The target is a HigB family toxin from a type II toxin-antitoxin system of Enterobacterales: MAMRLLGRDKLEELKRYEPSSKNWIDAWSTELSLSNWKSKEEVKKHFPKVENIGDQIFLFKVDCCASYVETIIDFNRLLVFVTSVKGNDSGY

The starting binder is an antibody Fv with a heavy and a light chain: VH: QVQLVQSGAEVKKPGSSVKVSCKASGYSLTNDKIHWVRQAPGQGLEWIGVIHFEYGAAAYNQKFKGRATITADKSTSTAYMELSSLRSEDTAVYYCARGEDRPFGPNLGFDVWGQGTLVTVSS VL: QIQLTQSPSSLSASVGDRVTITCSASSSVFPIYWYQQKPGKAPKAWIYKTSNLFSGVPSRFSGSGSGTDYTLTISSLQPEDFATYYCQQYMTIIATFGGGTKVEIK

Backbone model:
Amino acid sequence: MAMRLLGRDKLEELKRYEPSSKNWIDAWSTELSLSNWKSKEEVKKHFPKVENIGDQIFLFKVDCCASYVETIIDFNRLLVFVTSVKGNDSGY
Amino acid sequence: QVQLVQSGAEVKKPGSSVKVSCKASGYSLTNDKIHWVRQAPGQGLEWIGVIHFEYGAAAYNQKFKGRATITADKSTSTAYMELSSLRSEDTAVYYCARGEDRPFGPNLGFDVWGQGTLVTVSS
Amino acid sequence: QIQLTQSPSSLSASVGDRVTITCSASSSVFPIYWYQQKPGKAPKAWIYKTSNLFSGVPSRFSGSGSGTDYTLTISSLQPEDFATYYCQQYMTIIATFGGGTKVEIK
């Protein structure tokens, strides 16, 4: 059983806003779909640079740019929810 | 106009639980976050937690983890906050607030607040 | 675990006075939000993203700051400005509030 990613619409918006993010987003999504994280320690092992806030919040830095993907991870249900994307502050 | 309407005041005994509701009026909460904040008498604002309404994903202030449960009912556009093992120091007005947050849009903070629900915990 | 410390905790000033409220963060934050709350009422969104006024907020209000130090200023205090003002950090879905500053009119 592997992680299921929800909130993909926000990832598509990031790709449109910052096209250079596409390769990272696709690779990151694939890594999630092949993973079976049961704890925050496993997330940190897989992504050593991930920023973790409390038990469930993880900020993944997009390699190409100053963007972050903000997630809530439910380890019991193996769900990753994309709750926000943070891009360049270009008038937003 | 978005309005958040909360359930009425409650009086509870120590050790019991309370469940406060927060209903959105005339508006769908899809892609909105609902935050819960409390205010003890004469005190400041204290953040309890948040739920992403559509997905039901919740996160909590560590102070309340294990006692607070935040849920959402999409069919009624209603969020709930349940606090268990109540103590006298849990006496407070409990607010829900919308975290308006669009991808790449202005982050407006908590732009809409419910009217508050007084919960009194007394022996 | 960012802490916000507001100063002063309360103040008394005359109509027409310039009032400045500070919000100091335990570590660098951006942006800061401000809320106005009157007795018996829910807080109202007042200033977003450090310096932007919400619709209906009088132009005598302003916000500024960066790093760890932020201010809310009322250039000419009016009787209707009696309230408690809270700063907030909201950089992620976790939010933190300052302790509040109560403004009283002499």
């Amino acid at each position: 059983m592997a992680m299921r990613l929800l909130g993909r619409d926000k990832l598509e918006e990031l790709k449109r806003y910052e096209p250079s993010s596409k390769n990272w987003i696709d690779a990151w999504s694939t890594e999630l779909s092949l993973s079976n994280w049961k704890s925050k320690e496993e997330v940190k092992k897989h992504f050593p640079k991930v920023e973790n806030i409390g038990d469930q919040i993880f900020l993944f830095k997009v390699d190409c740019c100053a963007s972050y993907v903000e997630t809530i991870i439910d380890f019991n249900r193996l769900l990753v929810f994309v709750t926000s994307v943070k891009g360049n502050d270009s008038g937003y | 106009q978005v309005q958040l309407v909360q359930s009425g005041a409650e009086v509870k005994k120590p050790g019991s639980s309370v469940k406060v509701s927060c209903k959105a009026s005339g508006y769908s909460l899809t892609n909105d976050k609902i935050h819960w904040v409390r205010q003890a008498p004469g005190q400041g604002l204290e953040w309890i937690g948040v739920i992403h309404f559509e997905y039901g994903a919740a996160a909590y202030n560590q102070k309340f983890k294990g006692r607070a449960t935040i849920t959402a009912d999409k069919s009624t556009s209603t969020a709930y906050m349940e606090l268990s093992s109540l103590r006298s120091e849990d006496t407070a007005v409990y607010y829900c607030a919308r975290g308006e947050d669009r991808p790449f849009g202005p982050n407006l903070g908590f732009d809409v607040w419910g009217q508050g629900t007084l919960v009194t915990v007394s022996s | 675990q960012i802490q916000l410390t507001q100063s002063p905790s309360s103040l008394s000033a005359s109509v027409g006075d310039r009032v400045t409220i500070t919000c100091s963060a335990s570590s660098s934050v951006f942006p800061i939000y401000w809320y106005q709350q009157k007795p018996g009422k829910a807080p109202k969104a007042w200033i977003y993203k450090t310096s932007n006024l919400f619709s209906g907020v009088p132009s005598r209000f302003s916000g500024s700051g960066s790093g760890t130090d932020y201010t809310l200023t009322i250039s000419s205090l009016q009787p209707e400005d009696f309230a408690t003002y809270y700063c907030q950090q909201y950089m992620t879905i976790i939010a933190t509030f300052g302790g509040g500053t109560k403004v009283e009119i002499k």

The site spans strand residues of the target, including I53, I57, E70, I72, F81, T83 and V85, and a helical stretch bearing K10, E13, L14 and Y17. Binder residues are always marked heavy or light and are numbered sequentially along each chain; all others belong to the target. None of these binders has been made or tested, so both the structures and the effects on binding are predictions.

True or false: Y to R at heavy position 55, A to L at heavy 59 and I to V at light 93 together strengthen binding? False; predicted binding is far weaker. The original residues rest against target G7 and F81, I57, and I57 and E70, respectively. The candidate cannot be placed reliably, so damage to this largely nonpolar packing is only an inference.

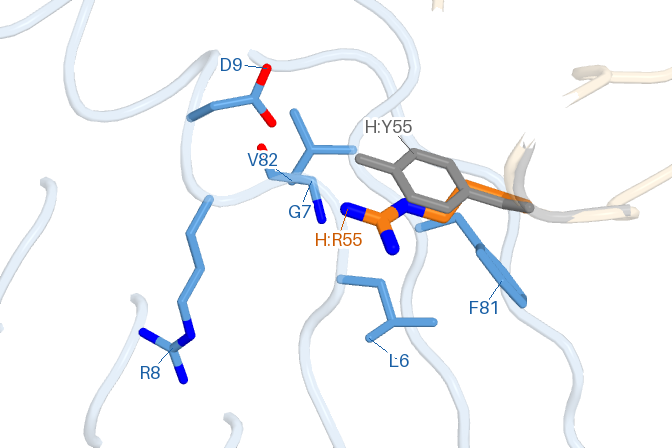
Y to R at heavy 55, overlaid on the earlier pose near target G7 and F81, with the old side chain gray, the new one orange and target residues blue. Dashes in these pictures mark polar contacts in a single prediction; the text goes by what most predictions agree on, which may be fewer bonds.

Would Y to E at heavy 55, F to Y at heavy 104 and A to P at light 95 be a step backward? No, the prediction is more like standing still, and the starting design stays. Heavy E55 forms a salt bridge with target K10 but sits near the like-charged D9. Heavy Y104 keeps only Y17 from the broad patch that phenylalanine covers, while light 95 remains out of contact. Gains and losses may cancel.

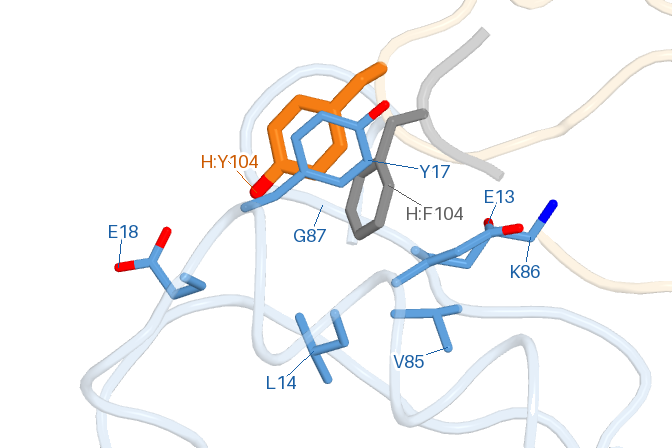
F to Y at heavy 104, with target E13, L14, Y17 and V85.

What would you expect from I to R at light 93? Expect weaker binding. This CDR-L3 isoleucine lies against target I57 and E70, and its backbone hydrogen-bonds to E70. Arginine could in principle pair with that glutamate, but no dependable pose emerges. A long, charged side chain probably suits the surface around I57 poorly.

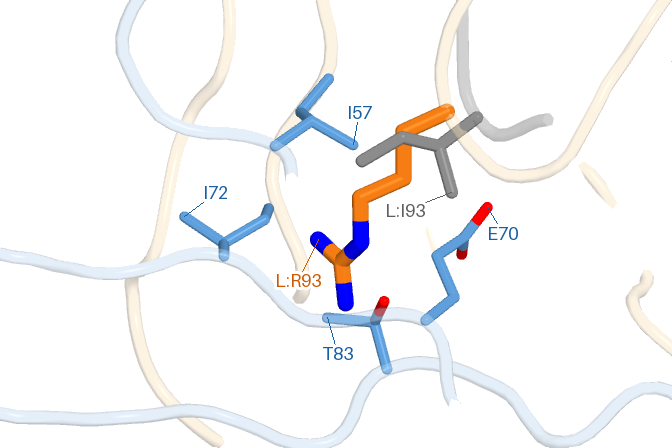
I to R at light 93, overlaid on the earlier pose near target I57 and E70.

Are F to T at heavy 104, P to V at heavy 106 and K to Y at light 49 likely to hurt? Yes, predicted binding falls, and the pose is uncertain. Originally heavy P106 has no lasting contact and light K49 only grazes target D89. Putting small, polar threonine where heavy F104 meets L14, Y17 and V85 is thus a plausible cause, though it is not isolated.

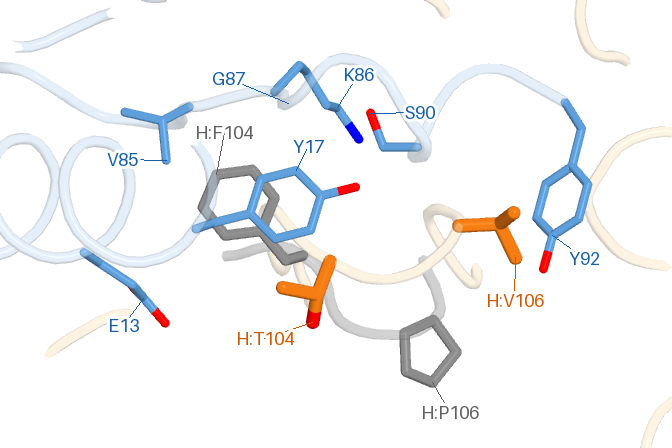
F to T at heavy 104 and P to V at heavy 106, with target Y17, V85 and Y92.

Good or bad for binding: A to V at heavy 57, P to H at heavy 103 and F to K at light 30? Good, by prediction, and all three carry forward. Heavy V57 offers more nonpolar surface to the same partners, target I72 and F81. Heavy H103 keeps V85, adds K86 and hydrogen-bonds to the G87 backbone, while light K30 gains a backbone bond to G91. The credit cannot be divided among them.

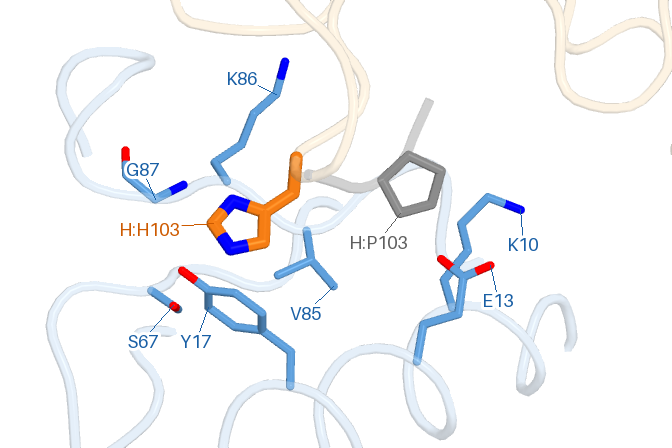
P to H at heavy 103, with target V85, K86 and G87.

True or false: F to V at heavy 104 strengthens binding? False; computed binding is essentially unchanged, and phenylalanine stays. Valine still meets target E13, L14 and Y17 and also reaches V85, although the pose shifts. An aromatic ring appears dispensable at this CDR-H3 position.

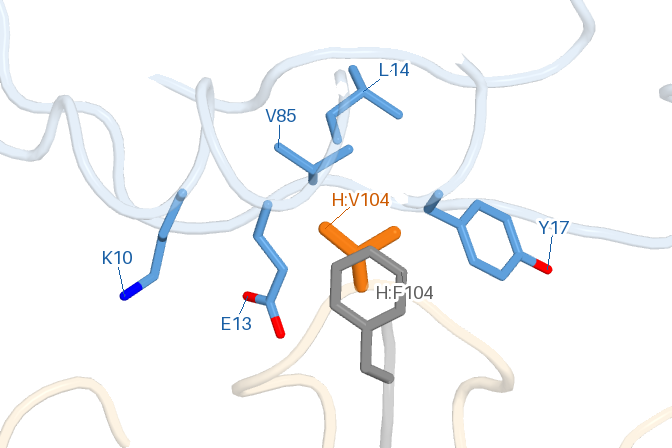
F to V at heavy 104, with target E13, L14, Y17 and V85.

Would A to L at heavy 58 be a step backward? Yes, modelled binding worsens. Alanine's backbone bond to target Q56 gives way to leucine packing against I72 and T83. The binder shifts, heavy V57 loses I72, and heavy K65 loses its salt bridge to D55. The added bulk seems to displace useful contacts.

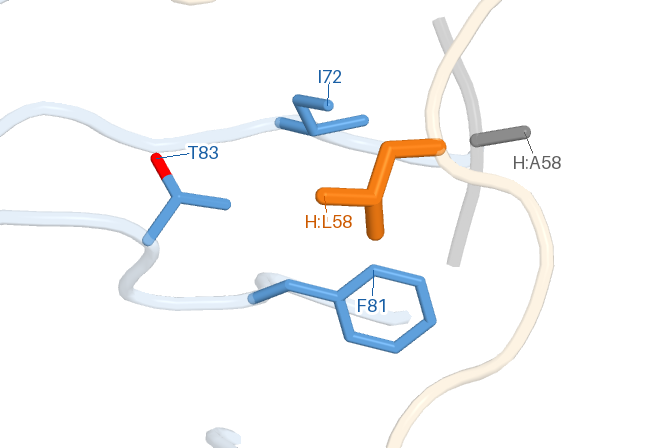
A to L at heavy 58, with target I72, F81 and T83.

What would you expect from A to T at heavy 58, D to E at heavy 101 and K to Y at light 49? Expect weaker binding. Heavy E101, like the aspartate, pairs with target K86 while lying near the negative E70, and light 49 stays unengaged. Heavy T58 loses the Q56 bond as the pose moves. That echoes the leucine result, though the other mutations may contribute.

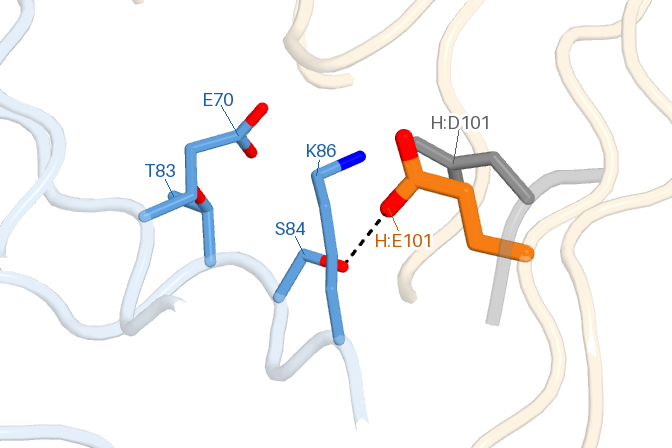
D to E at heavy 101, with target E70 and K86.

Is I to L at light 93 likely to hurt? No, the predicted interaction stays about the same, and isoleucine is retained. In a shifted pose, leucine keeps target I57 and trades E70 and T83 for I53. Unlike arginine, it preserves size and nonpolar character, which may explain the tolerance.

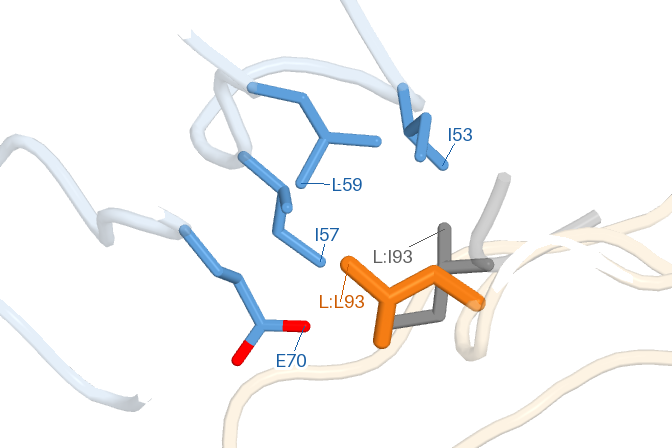
I to L at light 93 near target I53, I57 and E70, with the old binder overlaid on the new pose.

Good or bad for binding: P to N at light 31? Good, as computed, and it joins the best design so far. Local contacts do not explain this: proline only brushes target D89 and G91, and asparagine holds no stable contact. The effect may be indirect, since heavy Y55 gains hydrogen bonds to K10 and the V82 backbone, although heavy H103 loses its bond to G87.

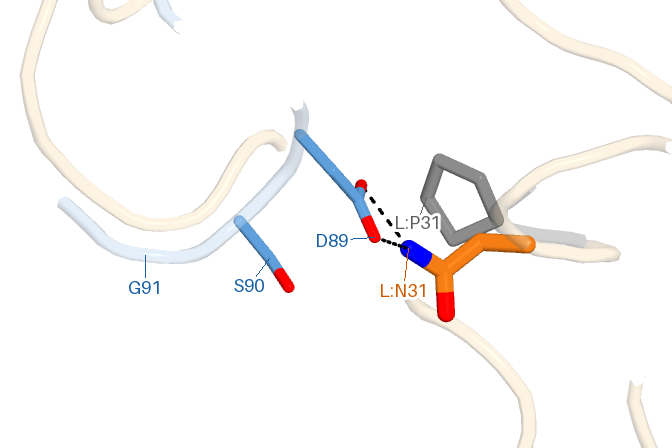
P to N at light 31, with target D89, S90 and G91.

True or false: F to I at heavy 104, G to I at heavy 105 and I to P at light 93 strengthen binding? False; predicted binding weakens. Heavy I104 keeps the phenylalanine's partners, and heavy I105 reaches target Y17. Light P93 keeps I57 but exchanges E70 and I72 for I53 and L59. Removing glycine and adding proline both restrict a backbone, which might outweigh the new packing.

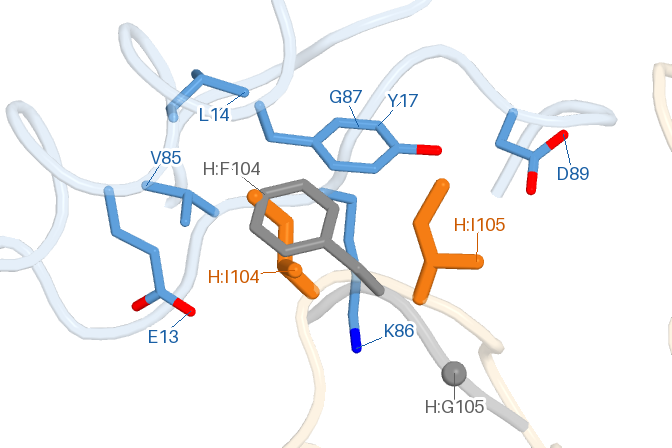
F to I at heavy 104 and G to I at heavy 105, with target L14, Y17 and V85.

Would H to P at heavy 103, F to Y at heavy 104 and K to N at light 30 be a step backward? Yes, binding is predicted to worsen. Heavy 103 loses its hydrogen bond to target E13, and neither heavy 103 nor heavy 104 still touches V85. Light N30 picks up S90, but heavy Y55 loses its bonds to K10 and V82. No single mutation can be blamed.

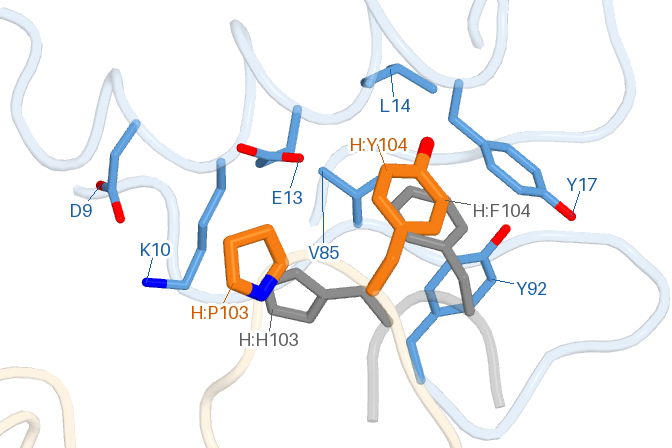
H to P at heavy 103 and F to Y at heavy 104, with target K10, E13, Y17 and V85.

What would you expect from K to Y at heavy 33? Expect stronger binding; this mutation is kept. The CDR-H1 lysine forms a salt bridge with target E70 and a hydrogen bond to the T83 backbone, whereas tyrosine lies against F81 and T83. The pose shifts, bringing heavy H52 onto F81 and the heavy G56 backbone to R77. Covering the aromatic F81 seems worth more than the lost charge pair.

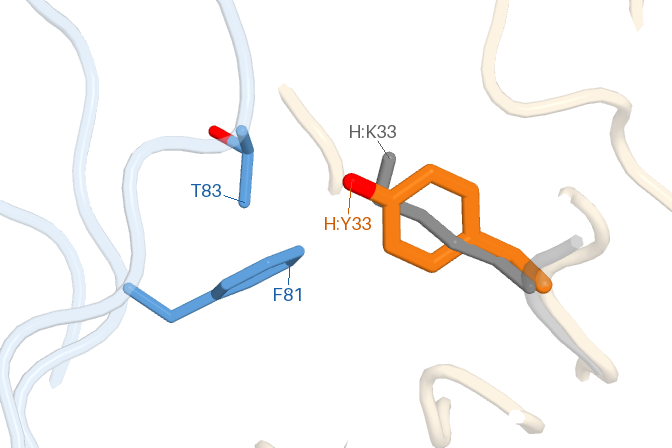
K to Y at heavy 33 near target F81 and T83, with the old binder overlaid on the new pose.

Are H to D at heavy 52, K to Y at light 49 and T to D at light 92 likely to hurt? Yes, predicted binding drops sharply. The replaced residues touch target F81, Y92 and E70, respectively, and the candidate has no trustworthy pose. One carboxylate beside a nonpolar ring and another beside a glutamate would plausibly be costly.

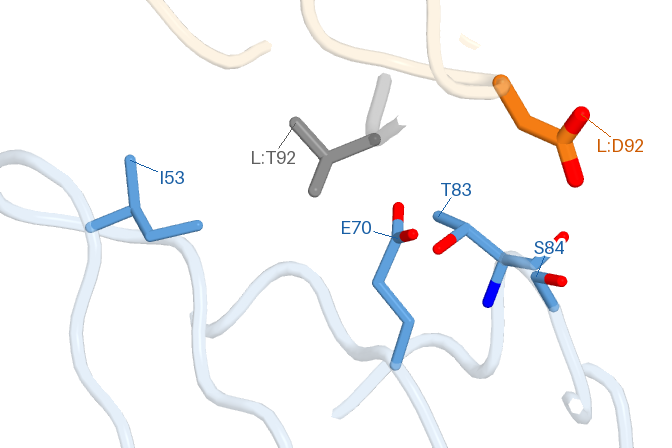
T to D at light 92, overlaid on the earlier pose near target I53 and E70.

Good or bad for binding: H to G at heavy 52, V to M at heavy 57 and K to V at light 30? Bad, according to the prediction. Heavy M57 extends beyond target I72 and F81 to D74 and L79, and light V30 meets D89. However, heavy G52 has no side chain to cover F81, and in the shifted pose heavy Y33 loses T83 and heavy A59 loses Q56 and I72. The longer reach apparently does not compensate.

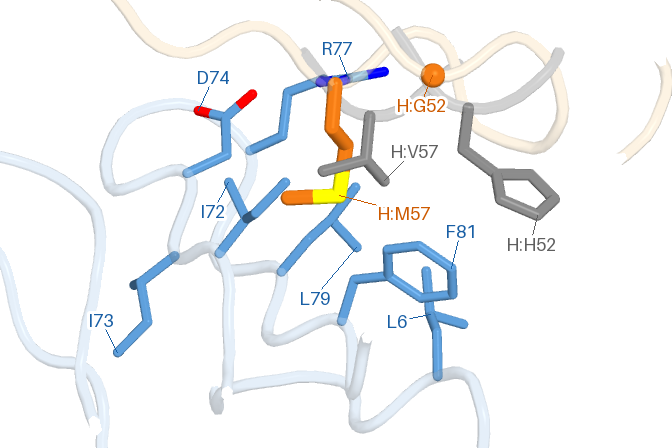
V to M at heavy 57 and H to G at heavy 52, with target I72, L79 and F81.

True or false: Y to F at heavy 55, H to P at heavy 103 and P to S at heavy 106 strengthen binding? True, modelled binding improves, and all three are kept. Heavy F55 covers target L6 and F81 as tyrosine does, and heavy S106 makes no lasting contact. Heavy P103 gives up hydrogen bonds to D9 and E13 but gains a backbone bond with V85. The same proline appears in an earlier, weaker-ranked candidate, so the accompanying mutations seem to matter.

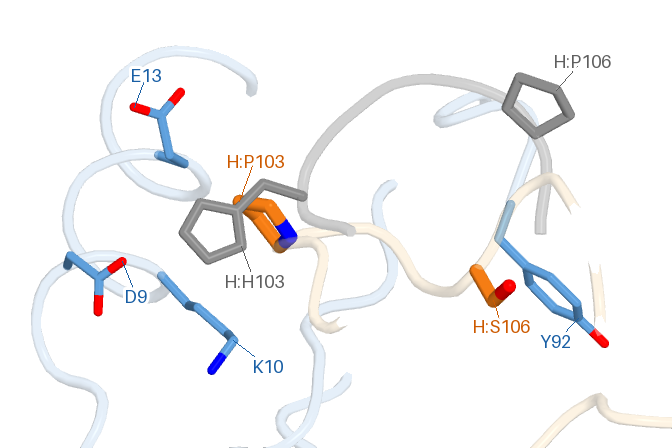
H to P at heavy 103 and P to S at heavy 106, with target D9, K10, E13 and Y92.

Would Y to F at heavy 33 be a step backward? No, computed binding holds level, and tyrosine stays. Phenylalanine keeps the packing against target F81 and T83 without the hydrogen bond to the T83 backbone. This suggests that the ring matters more than the hydroxyl.

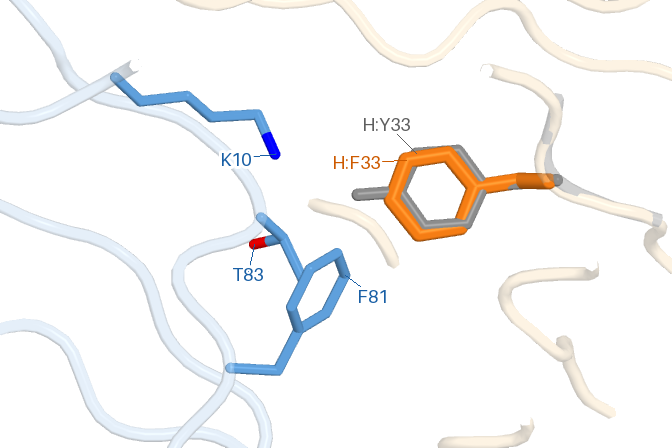
Y to F at heavy 33, with target K10, F81 and T83.

What would you expect from G to L at heavy 56? Expect roughly unchanged binding, so glycine remains. Either residue bonds to target R77 through its backbone, and the leucine side chain finds no partner, which probably explains the lack of effect.

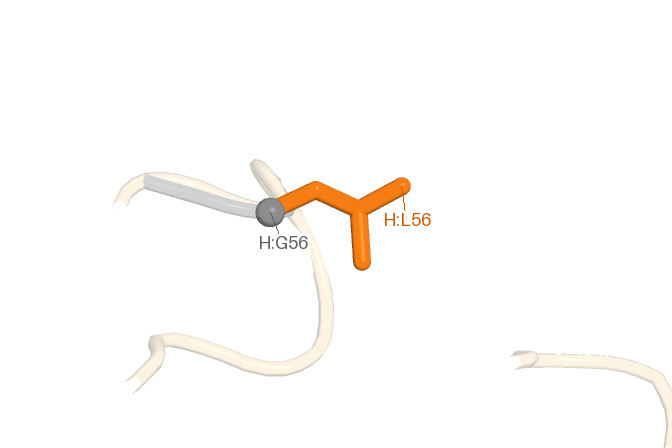
G to L at heavy 56, with no target residue close enough to be drawn.

The best design overall is predicted to bind far better than the start. It carries heavy Y33, heavy F55, heavy V57, heavy S106, light K30 and light N31, with heavy 103 back at its original proline.

Its sequence is: VH: QVQLVQSGAEVKKPGSSVKVSCKASGYSLTNDYIHWVRQAPGQGLEWIGVIHFEFGVAAYNQKFKGRATITADKSTSTAYMELSSLRSEDTAVYYCARGEDRPFGSNLGFDVWGQGTLVTVSS VL: QIQLTQSPSSLSASVGDRVTITCSASSSVKNIYWYQQKPGKAPKAWIYKTSNLFSGVPSRFSGSGSGTDYTLTISSLQPEDFATYYCQQYMTIIATFGGGTKVEIK

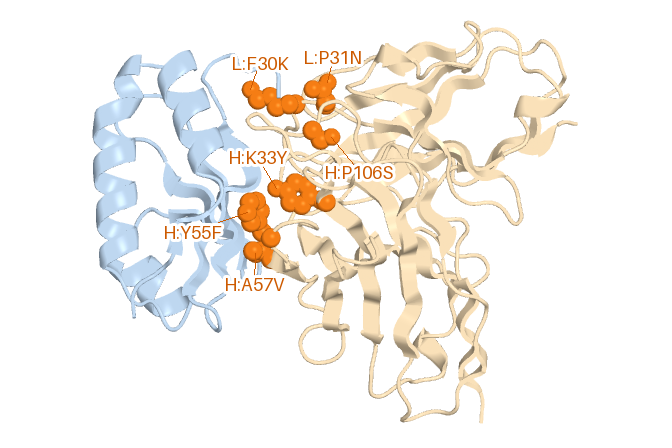
The final complex, with the target pale blue, the binder pale orange and side chains that differ from the start as orange spheres.

For this target, the predictions favor a cluster of rings and nonpolar side chains around F81 and I72: aromatic residues at heavy 33 and heavy 55, histidine at heavy 52 and valine at heavy 57. They favor phenylalanine or valine at heavy 104, facing L14, Y17 and V85, and isoleucine or leucine at light 93, which joins light I94 against I57. A small alanine suits heavy 58, whose backbone bonds to Q56. Backbone bonds to R77, E70, V85 and K86 surround this packing, along with salt bridges from heavy K65 to D55 and from heavy D101 to K10.

The predictions disfavor extra bulk at heavy 58 and arginine at light 93. With less certainty, because those mutations come in groups, they also argue against stripping the ring from heavy 52, placing aspartate at light 92 beside E70, and using arginine at heavy 55 or threonine at heavy 104.